# Antibody Fv designs against a DSBA-like thioredoxin domain protein

The target is a DSBA-like thioredoxin domain-containing protein from Streptomyces.

Target sequence (residues unprefixed): MFAEFAVISLARPRPFREPECMPSGMGWRRWVRQALPRRTARTCCWYHGGDWHAVSAMALDVLNRAWAQGIAAEDMEEFAVAHAAAAGADRWQSEALATLFSVSDAIQPASESGYVNGQHRSQAMLEAGVRRTVVLWIVPAT

Starting Fv (H: heavy, L: light, each chain numbered sequentially): VH: QVQLQESGPGLVKPSQTLSLTCSFSGFDSDIPSIWVGWIRQPSGKGLEWLAHISLDGDAAYNPSLKSRLTISKDTSKNQVSLKITSVTAADTAVYFCARNTLTIHAIDSWGQGTLVTVSS VL: DIQMTQSTSSLSASVGDRVTITCRASQSVDNYLNWYQQKPGKAVKLLIYWASILHSGVPSRFSGSGSGTDYTLTISSLQQEDFATYFCQQNLRGSATFGQGTKLEIK

Folding the sequences together gives this model.
Amino acid sequence: MFAEFAVISLARPRPFREPECMPSGMGWRRWVRQALPRRTARTCCWYHGGDWHAVSAMALDVLNRAWAQGIAAEDMEEFAVAHAAAAGADRWQSEALATLFSVSDAIQPASESGYVNGQHRSQAMLEAGVRRTVVLWIVPAT
Amino acid sequence: QVQLQESGPGLVKPSQTLSLTCSFSGFDSDIPSIWVGWIRQPSGKGLEWLAHISLDGDAAYNPSLKSRLTISKDTSKNQVSLKITSVTAADTAVYFCARNTLTIHAIDSWGQGTLVTVSS
Amino acid sequence: DIQMTQSTSSLSASVGDRVTITCRASQSVDNYLNWYQQKPGKAVKLLIYWASILHSGVPSRFSGSGSGTDYTLTISSLQQEDFATYFCQQNLRGSATFGQGTKLEIK
């Protein structure tokens, strides 16, 4: 299910694609970033190229509106893109939002200590000091 | 610690409008995935959801009662209010304030309830 | 419009019994199914959310299972404090539809 999570409660990200701007080992520093965030966009990579606070605010609004309207999980990405367009989001913001609601690309925490997907976006959100976001939480079958 | 407290008239005459207020506290003010709303229970009967409203102002209503219900919020006072028009004896119930969150997709907090009796 | 049905309105049991309460939805609720406990004079408590996840502070003798339209709440060894009314509730599509409730009474 798509659900709201505290960014600090996600497992420690271990990004691998952008070693110069996203060093592995953000461990205890993630609490420092919640107190001393980097709020400005950078040009080093796509993950640092925009405003994650704006994206996270839109993501939470999408979550609530989609739930109230009964939007199915497979339709969430299209719903999110339409919401971003109506809100006047820029290209980067619309793209970032769409990835959060793609069933294949969403941030997916593992049940214990890792990620199925979304480590780089989680790292970027931590660095920006984003407090809350949307994840695709997969509950084990019973 | 989440707290929800209902305030209501106790007694309402038929055909009048019933007004309820829920005062809430202990919410993290920057969590937008919170819906506060109303559930009622007639004596000896089940629970009936009436309406809820997000802290950003989106609302949902029980379709069978929607024409008689208005839910609203006052964020500055941490209050959610419900109005039910044209009441009858069938509206006699205990009315609960409840918090639904999309962190777990469940009602995680309930008030103690307030009794409203519709009688001449 | 999703209807929730608890076919048993009351159930009698003894302390130590294994108790199962059932809930059926009129259409699939995709595990957006919750269980609540109501006792006279007390606030309603969330027991189980997402069909099977135990809410914080709920004793491990409570468990939930099921999928699609059919869900169950199980109490593995009934305790004195477990005599109450139990409600299922669907949380899909921005609504909160409840089952009729199952009252669990002392035999």

All structures and binding effects described here are computed predictions, not laboratory measurements.

## 1. H:Ile34→Val/L:Asn31→Gly/L:Ser95→Arg

The H:Ile34→Val/L:Asn31→Gly/L:Ser95→Arg mutant looks like an improvement in predicted binding over the start and becomes the parent, the design on which further substitutions are made. The changed residues hardly meet the target: H:Val34 in CDR-H1 loses a marginal contact with Asn64, L:Gly31 in CDR-L1 grazes Val139, and L:Arg95 in CDR-L3 has no lasting contact.

Nearby, L:Tyr32 gains hydrogen bonds to the Met1 and Trp137 backbone, while packing is both gained and lost elsewhere. The benefit may come from adjusted loops, and no single substitution can be credited.

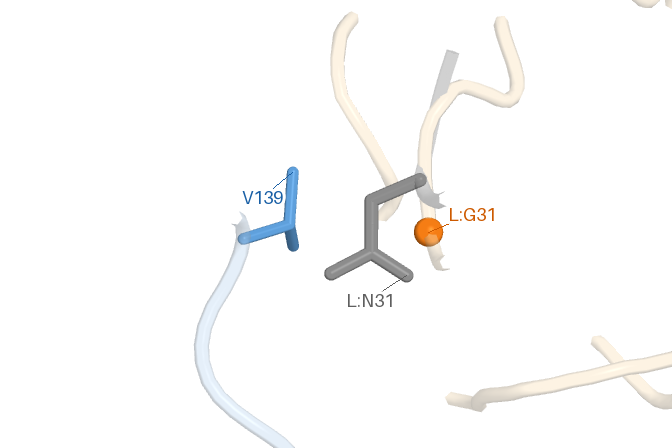
L:Asn31→Gly beside Val139, with the old binder laid onto the new pose, the old side chain gray, the new residue orange and the target blue. Here and below, any dashes link polar atoms that lie close in one sampled model; the discussion ignores those that don't recur across predictions.

## 2. H:Trp35→Met/H:Thr103→Asn

The binder bearing H:Trp35→Met/H:Thr103→Asn is predicted to fall far short of the parent. In the parent, H:Trp35 of CDR-H1 hydrogen-bonds to Asn64 and lies against helix residues Asn64, Trp67 and Ala68, while H:Thr103 of CDR-H3 rests on Glu4. The variant cannot be placed reliably. Methionine lacks both the flat ring and its NH donor, a plausible cause, though asparagine may also contribute.

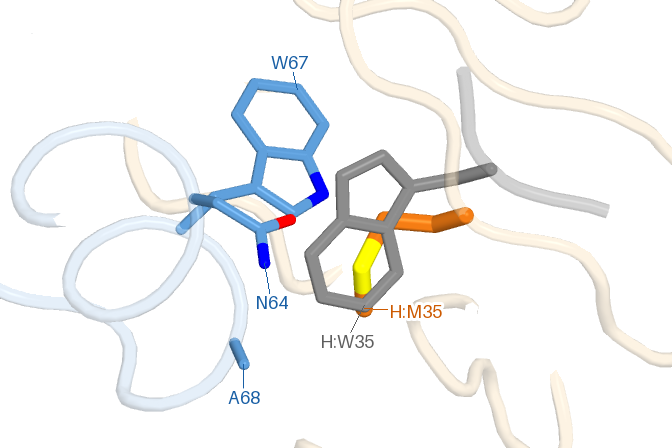
H:Trp35→Met beside Asn64, Trp67 and Ala68.

## 3. L:Tyr32→Trp/L:Arg93→Leu

Variant L:Tyr32→Trp/L:Arg93→Leu gives a large loss of predicted affinity. L:Tyr32 hydrogen-bonds to the target backbone and touches Met1 and Val139, and L:Arg93 of CDR-L3 runs along the Gly70–Ala72 loop. Tryptophan is bulkier and has no hydroxyl, while leucine has less reach and no charge. With no dependable model of the complex, either could be responsible.

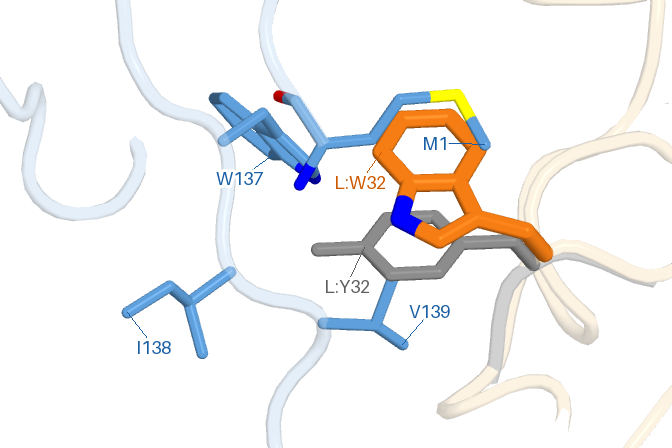
L:Tyr32→Trp overlaid on the parent's pose near Met1, Trp137 and Val139.

## 4. H:Ser54→Lys

Owing to H:Ser54→Lys, the modelled complex strengthens, and this design becomes the parent. Serine at this CDR-H2 position has no persistent target contact, whereas the longer lysine reaches Asn64. H:Asp58 stops touching Arg65. Besides adding packing, lysine may offset the negative charge of H:Asp56 and H:Asp58, which sit near the target's Asp61 in the starting design.

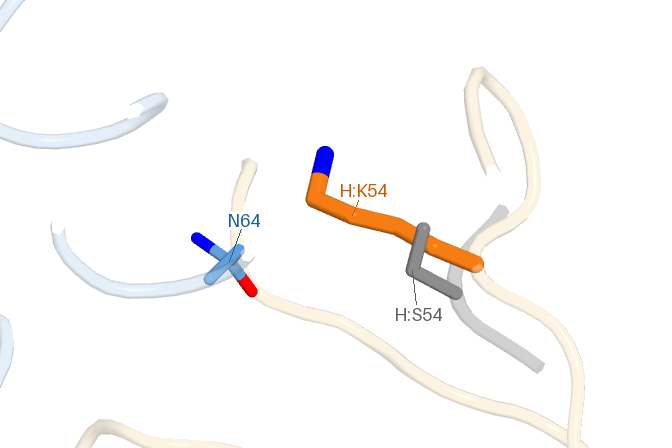
H:Ser54→Lys beside Asn64.

## 5. H:Asp56→Gln

With H:Asp56→Gln installed, the Fv is expected to be a far inferior binder. H:Asp56 holds no steady contact in this parent, and the variant's placement is uncertain, so contacts do not explain the loss. One possibility is that removing the acid leaves H:Lys54 without a balancing charge in CDR-H2.

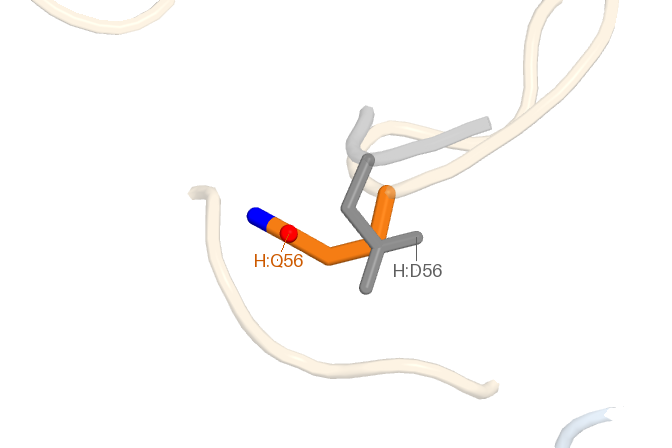
H:Asp56→Gln overlaid on the parent's pose, with no target residue close enough to draw.

## 6. L:Tyr32→His

Frankly, the L:Tyr32→His mutant looks like a large step backward in predicted binding. No convincing bound arrangement emerges. Histidine is aromatic but shorter and more polar, and probably cannot reach the Met1 and Trp137 backbone while also covering Met1 and Val139. This isolated substitution suggests that tyrosine's length and hydroxyl matter.

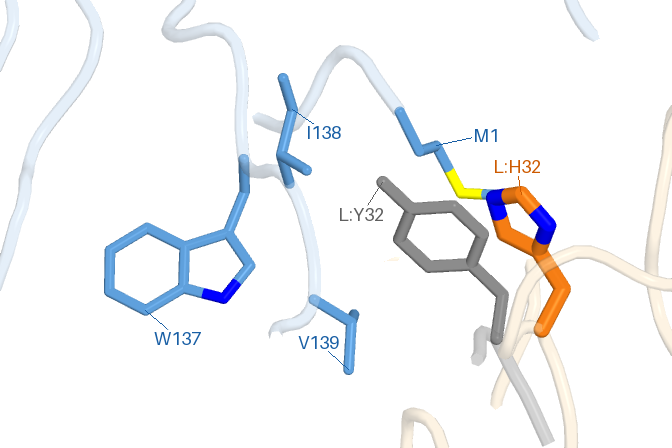
L:Tyr32→His overlaid on the parent's pose near Met1, Trp137 and Val139.

## 7. H:Trp35→Phe

The binder bearing H:Trp35→Phe is predicted to underperform the parent by a wide margin. Phenylalanine keeps an aromatic face, but it cannot hydrogen-bond to Asn64 and offers less surface to Trp67 and Ala68. The variant's geometry is unresolved, so these effects cannot be separated. An aromatic ring alone appears insufficient against this helix.

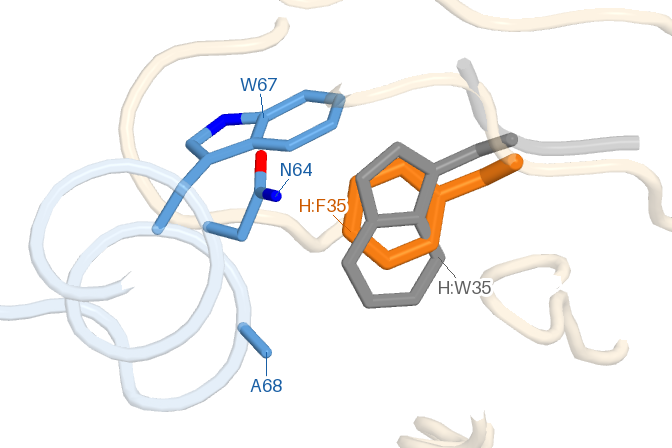
H:Trp35→Phe beside Asn64, Trp67 and Ala68.

## 8. H:Leu102→Ile

Variant H:Leu102→Ile brings a steep drop in predicted affinity. H:Leu102 in CDR-H3 links a target strand to the helix: its backbone hydrogen-bonds to that of Glu4, and its side chain nestles against Leu63, Asn64 and Trp67. Isoleucine is similarly hydrophobic, yet yields no trustworthy complex. Its branch next to the backbone may spoil either the side-chain fit or the backbone pairing.

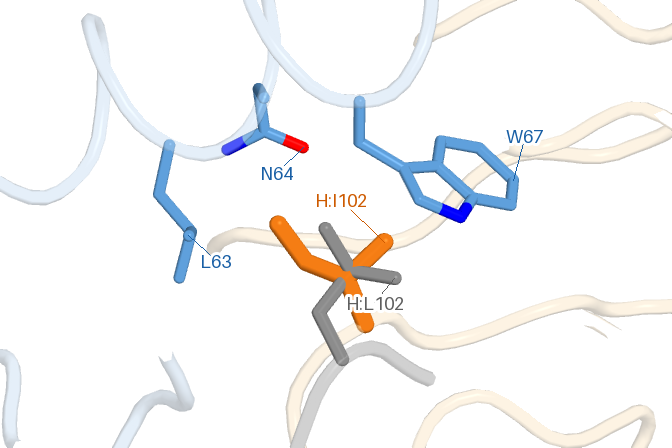
H:Leu102→Ile beside Leu63, Asn64 and Trp67.

## 9. H:Lys54→Gln

Owing to H:Lys54→Gln, the modelled complex weakens sharply. Glutamine could in principle reach toward Asn64 as lysine does, but the variant has no well-defined binding mode. The missing positive charge may matter more than length, since H:Asp56 is again left unbalanced.

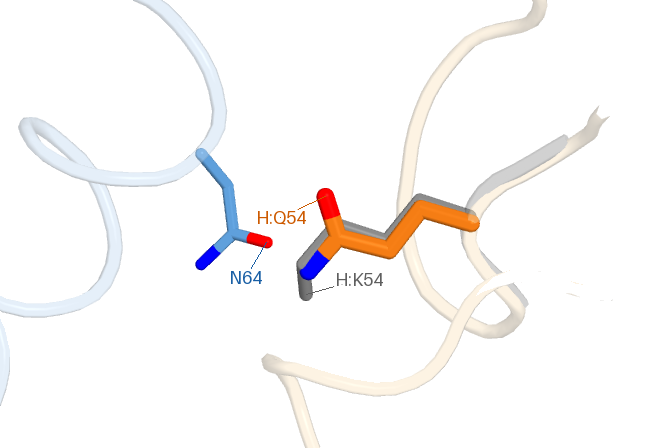
H:Lys54→Gln overlaid on the parent's pose near Asn64.

## 10. H:Trp35→Tyr/H:Leu102→Lys/L:Arg93→Pro

With H:Trp35→Tyr/H:Leu102→Lys/L:Arg93→Pro installed, the Fv is predicted to be a much poorer binder. Tyrosine changes the ring and donor geometry facing Asn64, lysine brings charge to leucine's largely hydrophobic seat by Leu63 and Trp67, and proline constrains CDR-L3 where arginine touches Gly70. Any of these could hurt, and the structure is too uncertain to say which does.

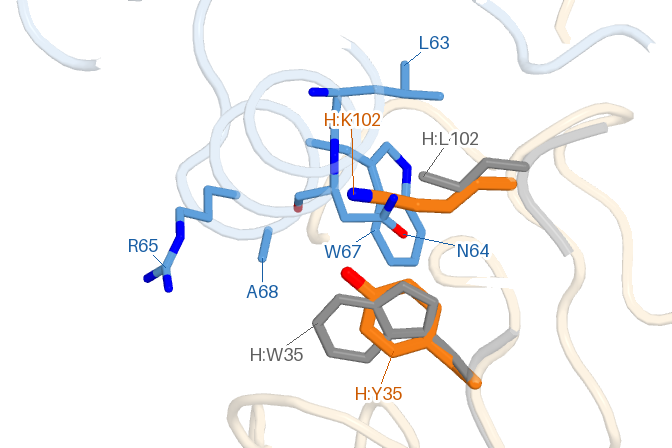
H:Leu102→Lys and H:Trp35→Tyr overlaid on the parent's pose near Leu63, Asn64, Trp67 and Ala68.

## 11. H:Trp35→Phe/H:Thr103→Ser/L:Asp30→Ser

The H:Trp35→Phe/H:Thr103→Ser/L:Asp30→Ser mutant looks like a major setback in predicted binding. Serine removes a methyl group from the threonine that meets Glu4, while L:Asp30 only brushes Val139 in the parent. No reliable complex is obtained. Phenylalanine alone is enough for a large loss in design 7, so the serines can only be said not to rescue it.

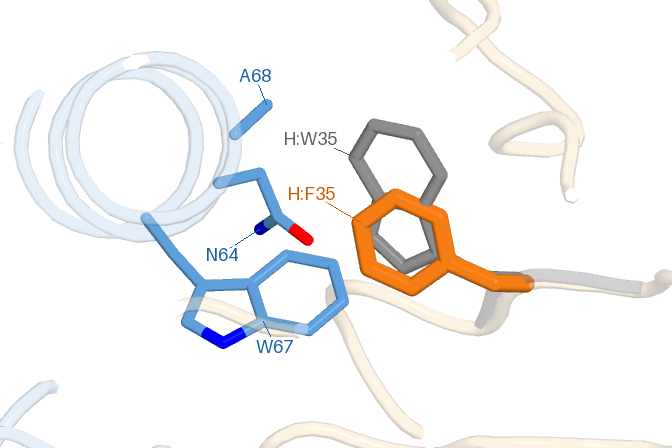
H:Trp35→Phe overlaid on the parent's pose near Asn64, Trp67 and Ala68.

## 12. H:Pro32→Glu

The binder bearing H:Pro32→Glu is predicted to outperform the parent and replaces it. Proline in CDR-H1 sits against Glu4 and Leu60. Glutamate keeps the Leu60 contact and hydrogen-bonds to Glu4 through its backbone. Proline has no backbone NH, so the gain plausibly comes from supplying that donor, even though it puts an acidic residue near Glu4.

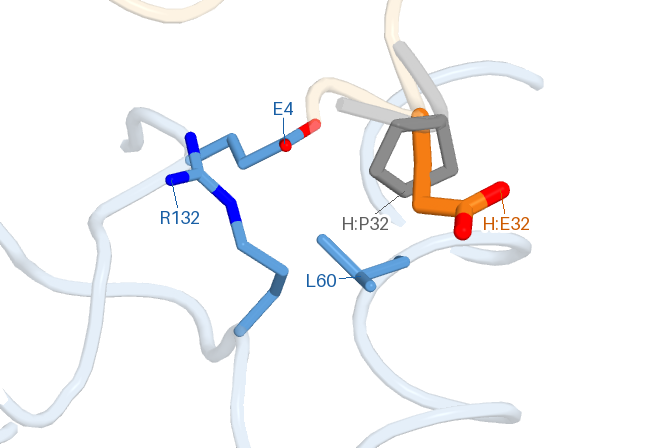
H:Pro32→Glu beside Glu4, Leu60 and Arg132.

## 13. H:Lys54→Ser

Variant H:Lys54→Ser shows a large loss of predicted affinity. Serine gives up lysine's contact with Asn64, and CDR-H1 loosens too: H:Glu32 leaves Leu60, and H:Ser33 loses its Asn64 hydrogen bond and its packing against Glu4. New contacts from L:Trp50 to Ala3 and L:Asn91 to Trp67 do not compensate. As in designs 4 and 9, lysine is favored while H:Asp56 is present.

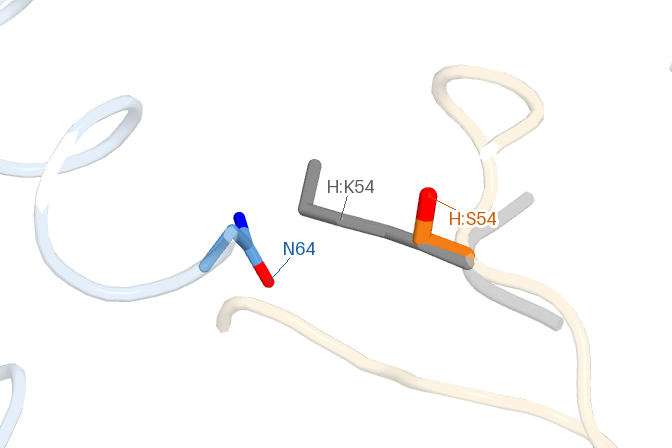
H:Lys54→Ser beside Asn64.

## 14. L:Tyr32→Trp/L:Asn91→Ile

Owing to L:Tyr32→Trp/L:Asn91→Ile, the computed complex weakens greatly. The tyrosine that bonds to Met1 and Trp137 is again removed, and again the Fv cannot be positioned with confidence. L:Asn91 bonds to Trp67 through its backbone, which isoleucine could preserve unless its branching distorts CDR-L3. Design 6 makes the missing tyrosine a likely contributor, but neither substitution is tested alone.

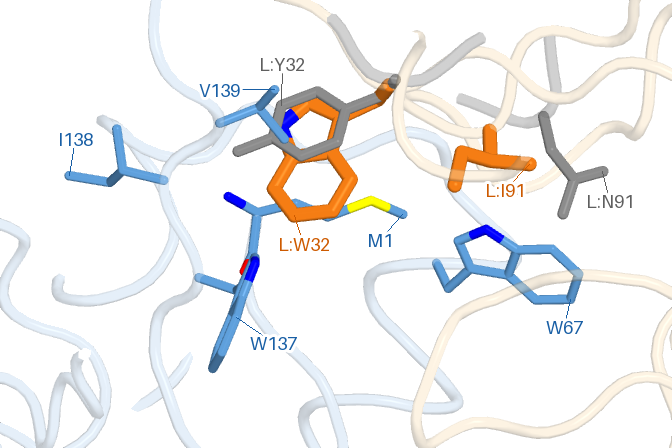
L:Tyr32→Trp and L:Asn91→Ile near Met1, Trp67, Trp137 and Val139.

## 15. H:Lys54→Ser/H:Asp56→Gln

With H:Lys54→Ser/H:Asp56→Gln installed, the Fv is predicted to be a superior binder and becomes the parent. Each substitution is very harmful alone (designs 5 and 13), and neither new residue engages the target steadily. H:Glu32 gains contact with Arg132, but H:His105 leaves Met1 and H:Asp58 approaches the like-charged Asp61, so contacts explain little.

Charge balance is an inference that fits every combination tried at heavy positions 54 and 56. The favored Lys/Asp and Ser/Gln pairs are neutral overall, whereas Ser/Asp, Gln/Asp and Lys/Gln carry a net charge.

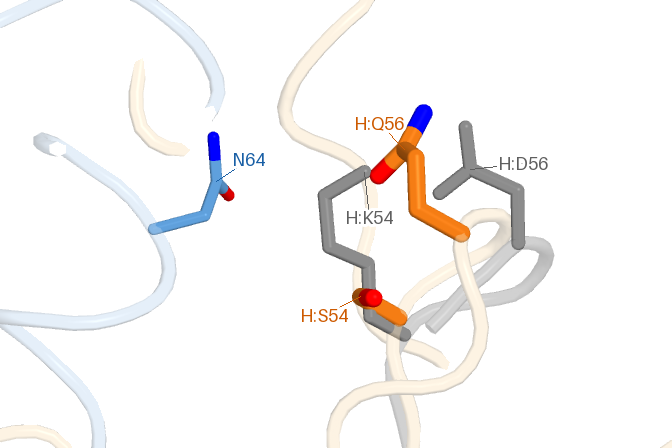
H:Lys54→Ser and H:Asp56→Gln, shown with Asn64.

## 16. H:Ile31→Lys/H:Asn100→Tyr

The H:Ile31→Lys/H:Asn100→Tyr mutant looks like a long step backward in predicted binding. H:Tyr100 in CDR-H3 meets Trp67, as asparagine does. H:Ile31 only skims Glu4 and Arg132, while lysine bonds to Arg132 through its backbone.

Although further contacts appear at Arg65, Ala68 and Arg132, H:Asp30 loses its backbone bond to Arg132, and H:Glu32 loses its Glu4 bond and Leu60 packing. Disturbing CDR-H1 may outweigh the additions, though either substitution could be the cause.

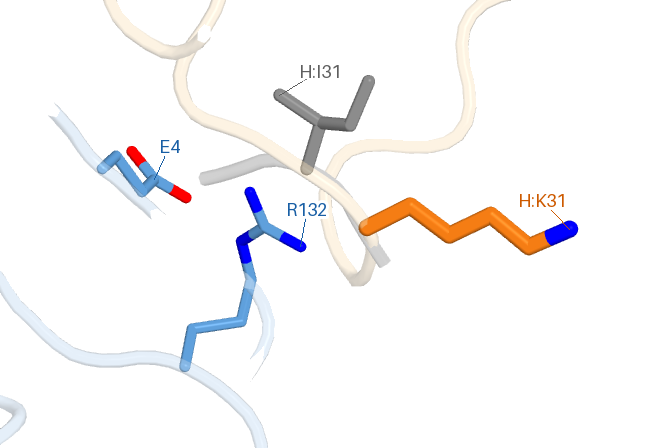
H:Ile31→Lys beside Glu4 and Arg132.

## 17. H:Asp30→Glu/H:His105→Trp

The binder bearing H:Asp30→Glu/H:His105→Trp is predicted to underperform the parent, which is retained. H:Glu30 keeps the backbone bond to Arg132. In CDR-H3, H:Trp105 keeps histidine's bond to the Phe2 backbone and trades contact with Ala3 for Met1, Phe2 and Trp67, while L:Asn91 also settles against Trp67. These broader contacts do not explain the loss, though crowding by the larger ring is possible.

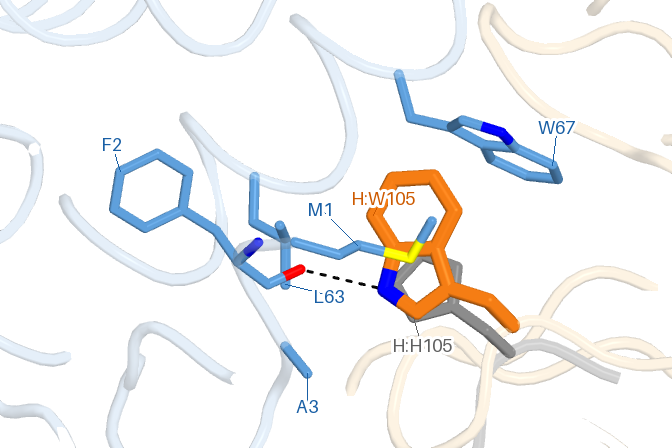
H:His105→Trp beside Met1, Phe2, Ala3 and Trp67.

## The best design

Design 15 is best overall, with far better predicted binding than the start. It carries H:Pro32→Glu/H:Ile34→Val/H:Asp56→Gln/L:Asn31→Gly/L:Ser95→Arg, and heavy position 54 is back to serine.

Final sequence: VH: QVQLQESGPGLVKPSQTLSLTCSFSGFDSDIESVWVGWIRQPSGKGLEWLAHISLQGDAAYNPSLKSRLTISKDTSKNQVSLKITSVTAADTAVYFCARNTLTIHAIDSWGQGTLVTVSS VL: DIQMTQSTSSLSASVGDRVTITCRASQSVDGYLNWYQQKPGKAVKLLIYWASILHSGVPSRFSGSGSGTDYTLTISSLQQEDFATYFCQQNLRGRATFGQGTKLEIK

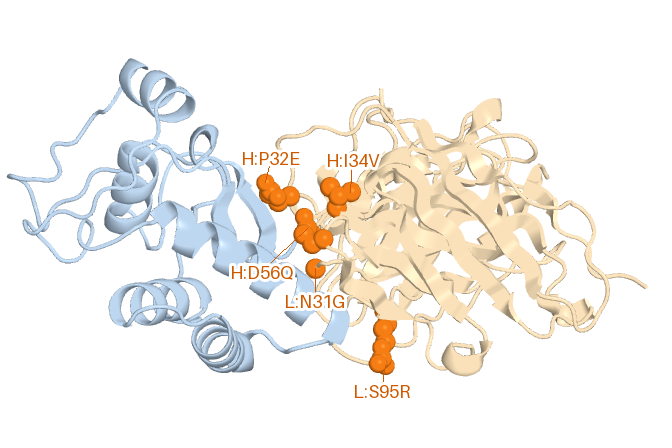
The whole final complex, with the target pale blue, the binder pale orange and side chains that differ from the start as orange spheres.

## What this target wants

The predictions favor a close fit to the helix around Asn64 and Trp67. H:Trp35 supplies a broad ring with a hydrogen-bond donor, and H:Leu102 a hydrophobic side chain that branches away from the backbone. Even conservative replacements at these positions are strongly disfavored. The same holds for L:Tyr32, whose hydroxyl-bearing ring spans Met1, Trp137 and Val139.

Around Glu4, the models favor backbone hydrogen bonds from H:Glu32, H:Ser33 and H:Leu102, with glutamate preferred over proline at heavy position 32. Heavy positions 54 and 56 fare best as a pair with no net charge, so they are best varied together.

The predictions argue against unbalancing that pair, disturbing CDR-H1, or assuming that bulkier side chains with more contacts will bind better. The predicted gains all come from positions around H:Trp35, H:Leu102 and L:Tyr32, with those anchors left intact.